# Changing a minibinder against a SUKH-4 immunity protein

The target is a SUKH-4 immunity protein from an unclassified Streptomyces.

Target sequence: MNDIVRWRADRAGVVSDVPARRFLLDHGLPESTILFEADREPSEVFSTEIGDEILRIGSFDDDFDFFLDVGTGEVLFGTDRDPEPVFANTSLSAFVACVRWVDAEFPFYSSSDDTQVKWAAGQQAREVLRSVDLACIEAPEGFWTSFAHDVAIGDYYEGSS

Starting binder: MSEEKSYEDKLIEKKRKFKEKFYDKYLKEIKELAKKNKKEEIKELLKKYIEKYADEVYDDGVSKSGVINSLSIKKFFKKALKIIDKYK

Structure prediction before any mutation:
């Protein structure tokens, strides 16, 4: 069962990017996946050091955050202590598609699978993520670039989470 | 016709080799220092890990500030902090 967290109109109103606001109202965010757990109560908007306005939409692994840039609709990754979070996706729809794909594919392999199996899984991840959102896999050390490299290295086996 | 590895493929291989050489080694050293309450040595070891990652993984010497925000480094720090907290 894939539960959804939709935003109320009064909360979505802080998101000036129209596609992102519509996505939050009409589609919502997945409640819980391998890589993303949606906040039930989104944060207030705050400013980064360079003046971007962002809010937290949920977490990865309890300790890391995903943010929405309310003006651009981009999704970012980091913590509230980072002076600048790193890029994840160009849009919420792309972000949700990526996290849902990972949730459907995980685990990518057994821990005992050989290096070539793990490598192939990482290459598949790179190709799928690229087809969803080219920018997410081209950003050096962006969230999805780092994730796909870790898939290829063998980090996402059965039992790893 | 032979196929040449892309820059990204070479980068992934360097990340794999780096993790094989240093990941468990550094965590083991951090654990031993944490048992001895050697906070300054732990800080230096964490800094050294970032420096080695930047130097060994990237050909052009990517800055340490650019590396510290990556998912891989954040996951390492989370693991290290869990170890440190056991001995508080």
């Amino acid at each position: 069962m894939n539960d959804i967290v939709r935003w109320r109109a009064d909360r979505a109103g802080v998101v000036s990017d129209v596609p992102a606001r519509r996505f939050l109202l009409d589609h919502g965010l997945p409640e819980s996946t391998i890589l993303f757990e949606a906040d039930r109560e989104p944060s207030e908007v705050f400013s980064t050091e360079i003046g971007d306005e962002i809010l937290r939409i949920g977490s990865f692994d309890d300790d890391f955050d995903f943010f929405l840039d309310v003006g651009t609709g981009e999704v970012l990754f980091g913590t509230d202590r980072d002076p600048e979070p790193v890029f994840a996706n160009t849009s919420l729809s792309a972000f949700v598609a990526c996290v849902r794909w990972v949730d459907a594919e995980f685990p990518f392999y057994s821990s005992s699978d050989d290096t070539q199996v793990k490598w192939a899984a990482g290459q598949q991840a790179r190709e799928v993520l690229r087809s969803v959102d080219l920018a997410c896999i081209e950003a050096p050390e962006g969230f999805w670039t780092s994730f796909a490299h870790d898939v290829a290295i063998g980090d996402y086996y059965e039992g790893s989470s | 016709m032979s196929e040449e590895k892309s820059y990204e493929d070479k980068l992934i291989e360097k990340k794999r080799k780096f993790k094989e050489k240093f990941y468990d080694k550094y965590l083991k050293e951090i654990k031993e220092l944490a048992k001895k309450n050697k906070k300054e040595e732990i800080k230096e070891l964490l800094k050294k890990y970032i420096e080695k990652y930047a130097d060994e993984v990237y050909d052009d010497g990517v800055s340490k500030s650019g590396v510290i925000n990556s998912l891989s480094i954040k996951k390492f720090f989370k693991k290290a902090l869990k170890i440190i907290d056991k001995y508080k």

Nothing here is measured: all structures and effects on binding are computed.

## Round 1: I12L/L71M

Binder I12, in helix 1, packs against target W119, R126 and H149. Binder L71, in helix 4, nestles among target F60, F77, F143, S146 and F147. What does I12L/L71M do?

Prediction: Affinity is much lower in the model, and the binder shifts. L12 keeps only target H149, while M71 merely grazes target I153. The aromatic cluster may need leucine's branched shape, though either change could be responsible.

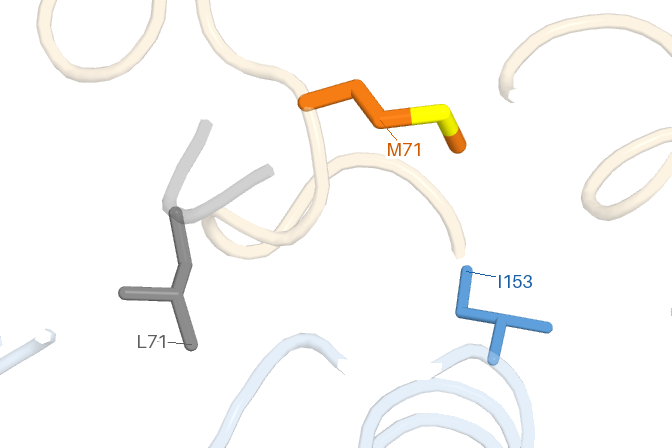
L71M near target I153, with the old binder overlaid on the new pose; old side chains are gray, new ones orange and target residues blue. These views use one predicted model apiece and draw its polar contacts as dashes; the text follows the consensus of the predictions, so the two can differ.

## Round 2: L71K/K75L

Binder L71 fills that cluster, while K75 forms salt bridges with target D150 and D155 and a hydrogen bond with Y156. How does L71K/K75L compare with the start?

Prediction: It is predicted to bind far more weakly. K71 leaves the cluster for target Y156, and L75 finds no stable partner. The charge probably now sits where a hydrophobic group belongs, and vice versa.

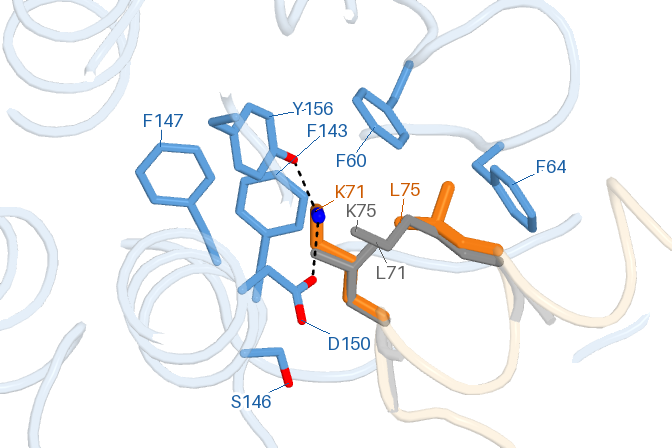
L71K/K75L with target F60, F143, F147, D150 and Y156.

## Round 3: R16W/K74Y

Binder R16 touches target T115 and I153 and hydrogen-bonds to the A152 backbone. Binder K74 lies against target F64 and F77 and pairs with D82. What follows from R16W/K74Y?

Prediction: The predicted effect is negative. W16 packs against target T115, K118, A152 and I153 but drops the hydrogen bond. Y74 adds target T79 and reduces the D82 salt bridge to a hydrogen bond. Extra packing apparently cannot repay the polar losses.

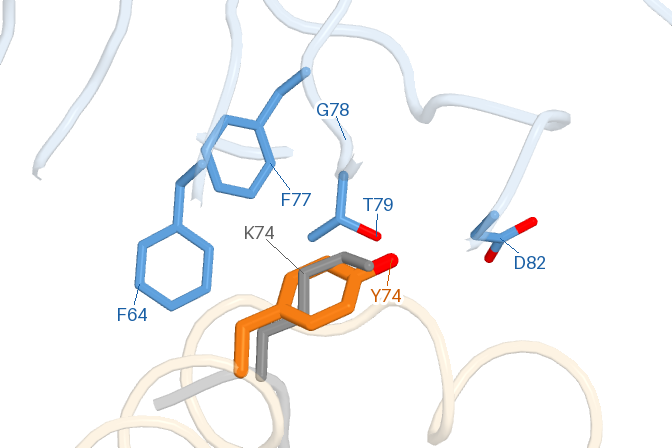
K74Y with target F64, F77, T79 and D82.

## Round 4: D9E/L11F

In helix 1, binder D9 touches target W119 and pairs with R126, while L11 brushes target H149. How does D9E/L11F fare?

Prediction: The pair is predicted to diminish binding sharply. F11 rests on target H149, and E9 keeps W119 but not the salt bridge. Binder E8 and I12 also lose their packing on target R126, suggesting that the larger side chains unsettle helix 1.

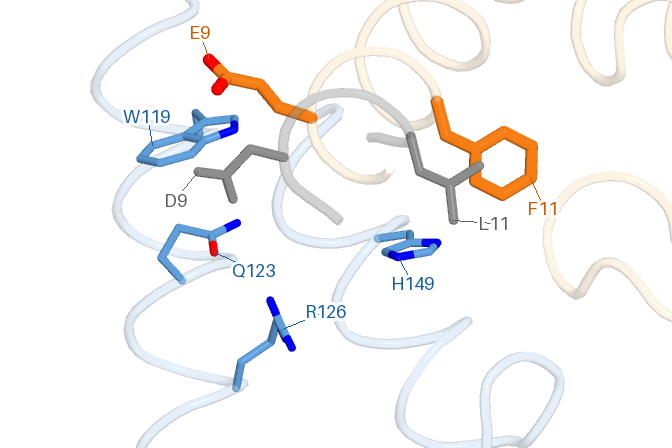
D9E/L11F with target W119, Q123, R126 and H149.

## Round 5: K15H/L71Y

Binder K15 pairs with target E141 and both packs and hydrogen-bonds with H149. Binder L71 occupies the aromatic cluster. What happens with K15H/L71Y?

Prediction: The variant is far inferior by the score, and the model cannot place it reliably. Histidine may lack the reach and charge for target E141, or tyrosine may overfill the cluster.

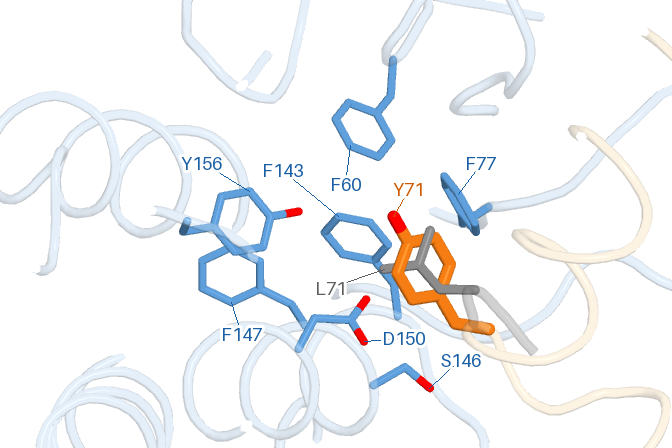
L71Y with target F60, F77, F143, S146 and F147.

## Round 6: L81D/K82R

Binder L81 and K82, in helix 4, have no lasting contact with the target. What does L81D/K82R do?

Prediction: Predicted affinity is higher, making this the best design so far, and both changes carry forward. D81 forms a salt bridge with target R81, and R82 forms one with target D63. Matching these charges plausibly extends the interface, although neither change is tested alone.

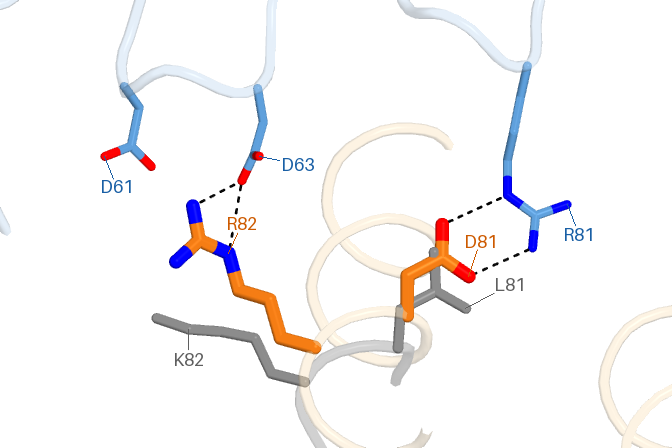
L81D/K82R with target D61, D63 and R81.

## Round 7: K17E/I84V

Neither binder K17, in helix 1, nor I84, in helix 4, steadily touches the target. How does K17E/I84V compare with the best design so far?

Prediction: Predicted affinity is much lower. Both positions remain out of contact, yet binder K15 and Y58 lose their bonds to target E141. No direct contact explains this, so the effect may be indirect.

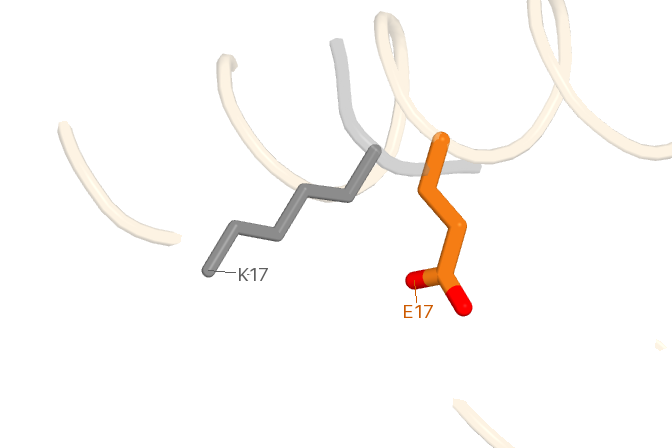
K17E, with no target residue near enough to draw.

## Round 8: E8L/R82Y

Binder E8 packs against target R126 and H149, with a salt bridge to the first and a hydrogen bond to the second. Binder R82 pairs with target D63. What follows from E8L/R82Y?

Prediction: The predicted effect is strongly negative, and no trustworthy binding pose emerges. Neither replacement can form a salt bridge, so two separate anchors are probably weakened at once.

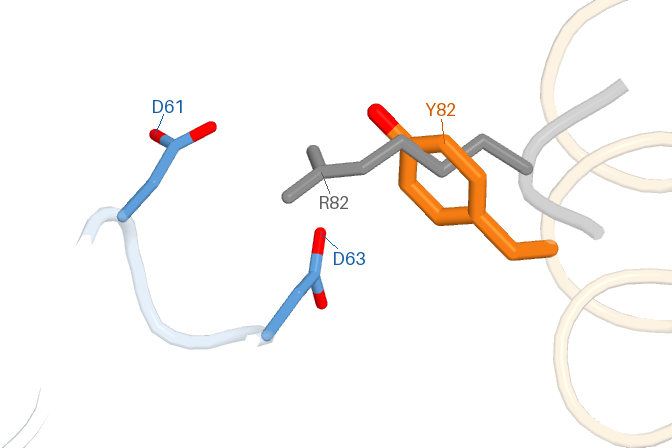
R82Y with target D61 and D63, the variant overlaid on the earlier design's pose.

## Round 9: L11F/N69Q

Binder L11 now packs against target H149, and N69, in helix 3, against target V86. How does L11F/N69Q fare?

Prediction: It is inferior by the score. Both new residues keep the same partners, while binder R16 loses target T115 and binder K75 loses target F64. The added bulk brings no new partner, but the cause of the decline is unclear.

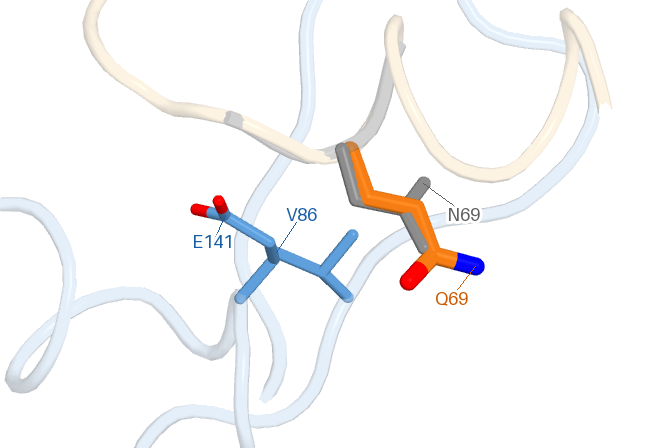
N69Q with target V86 and E141.

## Round 10: K19F/R82P

Binder K19, in helix 1, forms a salt bridge with target D155, as binder R82 does with target D63. What does K19F/R82P do?

Prediction: The variant is predicted to bind more weakly. Neither new residue holds on to the target. Losing both charge pairs is the likely cost, and proline may also disturb helix 4.

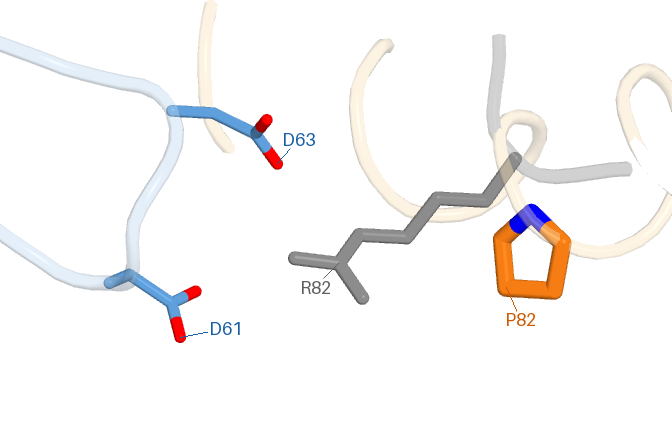
R82P with target D61 and D63.

## Round 11: L11F/L71M

Binder L11 rests on target H149. Binder L71 touches target F77, F143, S146 and F147, and its backbone hydrogen-bonds to S146. What happens with L11F/L71M?

Prediction: These changes are predicted to diminish binding greatly. F11 keeps target H149, but M71 retains only its packing on target F143 and S146. Methionine again seems a poor fit, although L11F also appears only in declining variants.

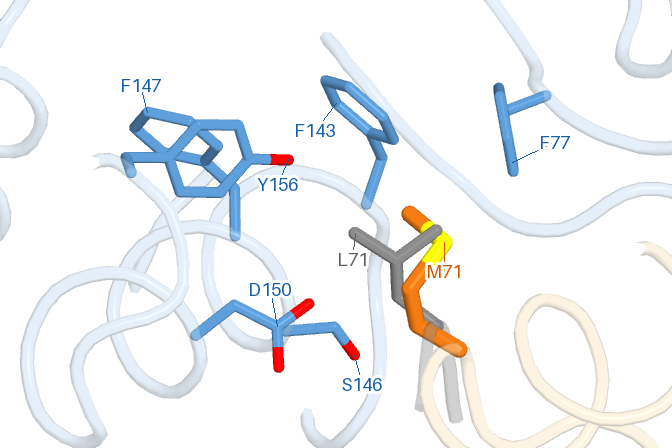
L71M with target F77, F143, S146 and F147.

## Round 12: S72L/F77L

In helix 4, binder S72 now only skims target D150, and binder F77 packs against target R81. What follows from S72L/F77L?

Prediction: The pair is predicted to boost binding, and both changes are kept in the best design so far. L72 packs against target I153, while L77 preserves the contact with target R81. The new hydrophobic contact is a plausible reason, though the two contributions cannot be separated.

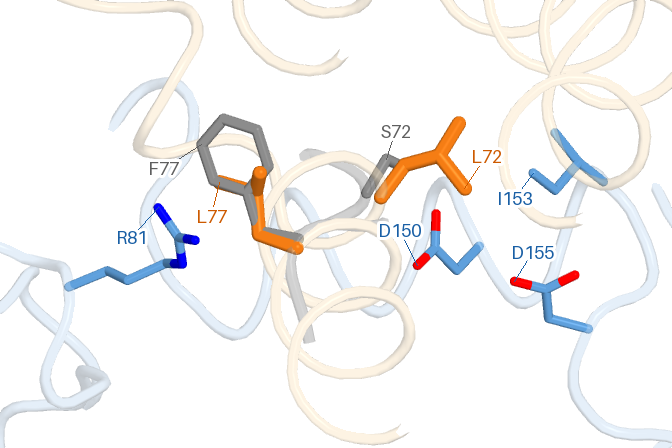
S72L/F77L with target R81, D150, I153 and D155.

## Round 13: R16Q/K19L

Binder R16 packs against target I153, and binder K19 pairs with target D155. How does R16Q/K19L fare?

Prediction: Predicted affinity is far lower, with no dependable placement of the binder. Removing two positive charges probably weakens helix 1's attraction to this acidic part of the target.

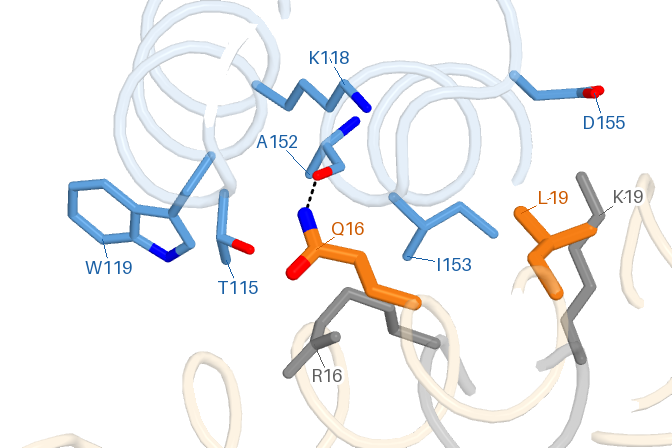
R16Q/K19L with target T115, A152, I153 and D155.

## Round 14: Y26F/L46E

Binder Y26, in helix 1, has no regular target partner, and L46, in helix 2, scarcely reaches target R81. What does Y26F/L46E do?

Prediction: Predicted affinity is essentially unchanged, and neither change is kept. F26 stays out of contact, while E46 forms a salt bridge with target R81. That bridge may add little because binder D81 already pairs with the same arginine.

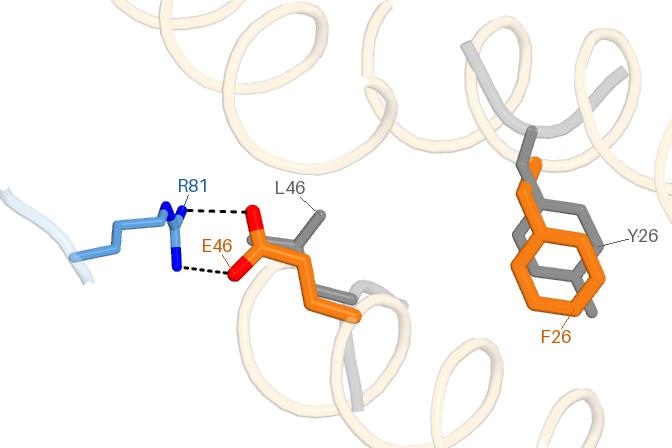
Y26F/L46E with target R81.

## Round 15: D9I/K74R

Binder D9 touches target W119, while binder K74 lies against target F77 and pairs with D82. What happens with D9I/K74R?

Prediction: The variant is predicted to bind much more weakly, in a shifted pose. I9 hardly reaches target W119, and R74 turns to target D61, D63 and F64. Its new salt bridges apparently fail to offset the loss of others, including binder K15 with target E141 and binder K19 with target D155.

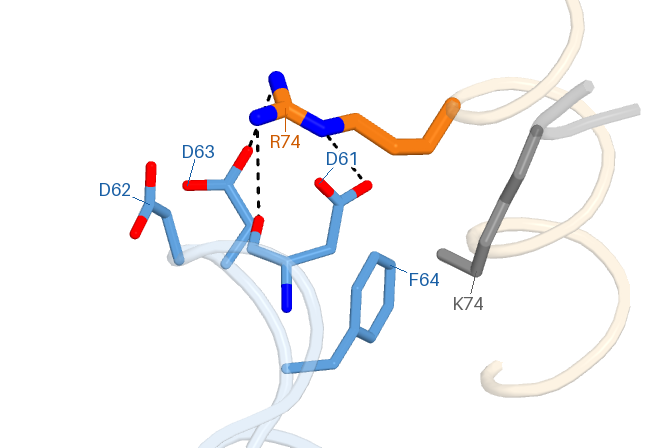
K74R with target D61, D62, D63 and F64, the old binder overlaid on the new pose.

## The best design overall

The round 12 design, S72L/F77L/L81D/K82R, is superior to the start by the score, and its interface is modelled with confidence.

Final binder: MSEEKSYEDKLIEKKRKFKEKFYDKYLKEIKELAKKNKKEEIKELLKKYIEKYADEVYDDGVSKSGVINSLLIKKFLKKADRIIDKYK

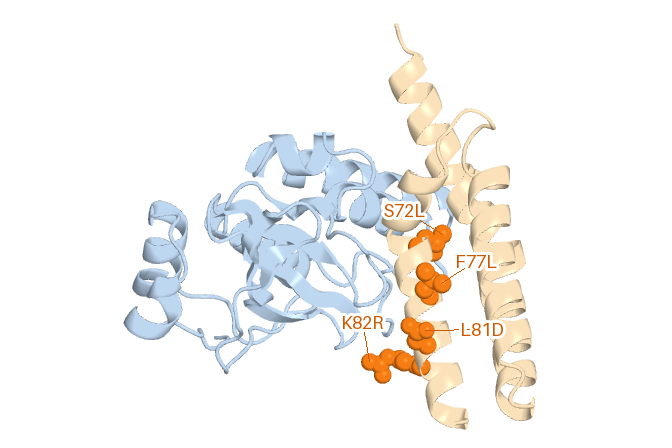
The final complex, with the target pale blue, the binder pale orange and side chains that differ from the start as orange spheres.

## What this target wants

The predictions favor a hydrophobic center ringed by matched charges, although paired changes leave individual contributions uncertain. In binder helix 4, leucine suits position 71, among target F77, F143 and F147, and position 72, against target I153. Binder K74, K75, K78 and R82 supply positive charge for target D82, D150/D155, D80 and D63 respectively, while binder L77 and D81 meet target R81.

In helix 1, the predictions favor acidic E8 opposite target R126, and basic K15 and K19 opposite target E141 and D155. Binder D9, I12 and R16 pack against target W119, H149 and I153 respectively.

The predictions argue against methionine, lysine or tyrosine at binder position 71, phenylalanine at 11, arginine or tyrosine at 74, and trading salt bridges for uncharged side chains. Even changes away from the interface can lower predicted affinity.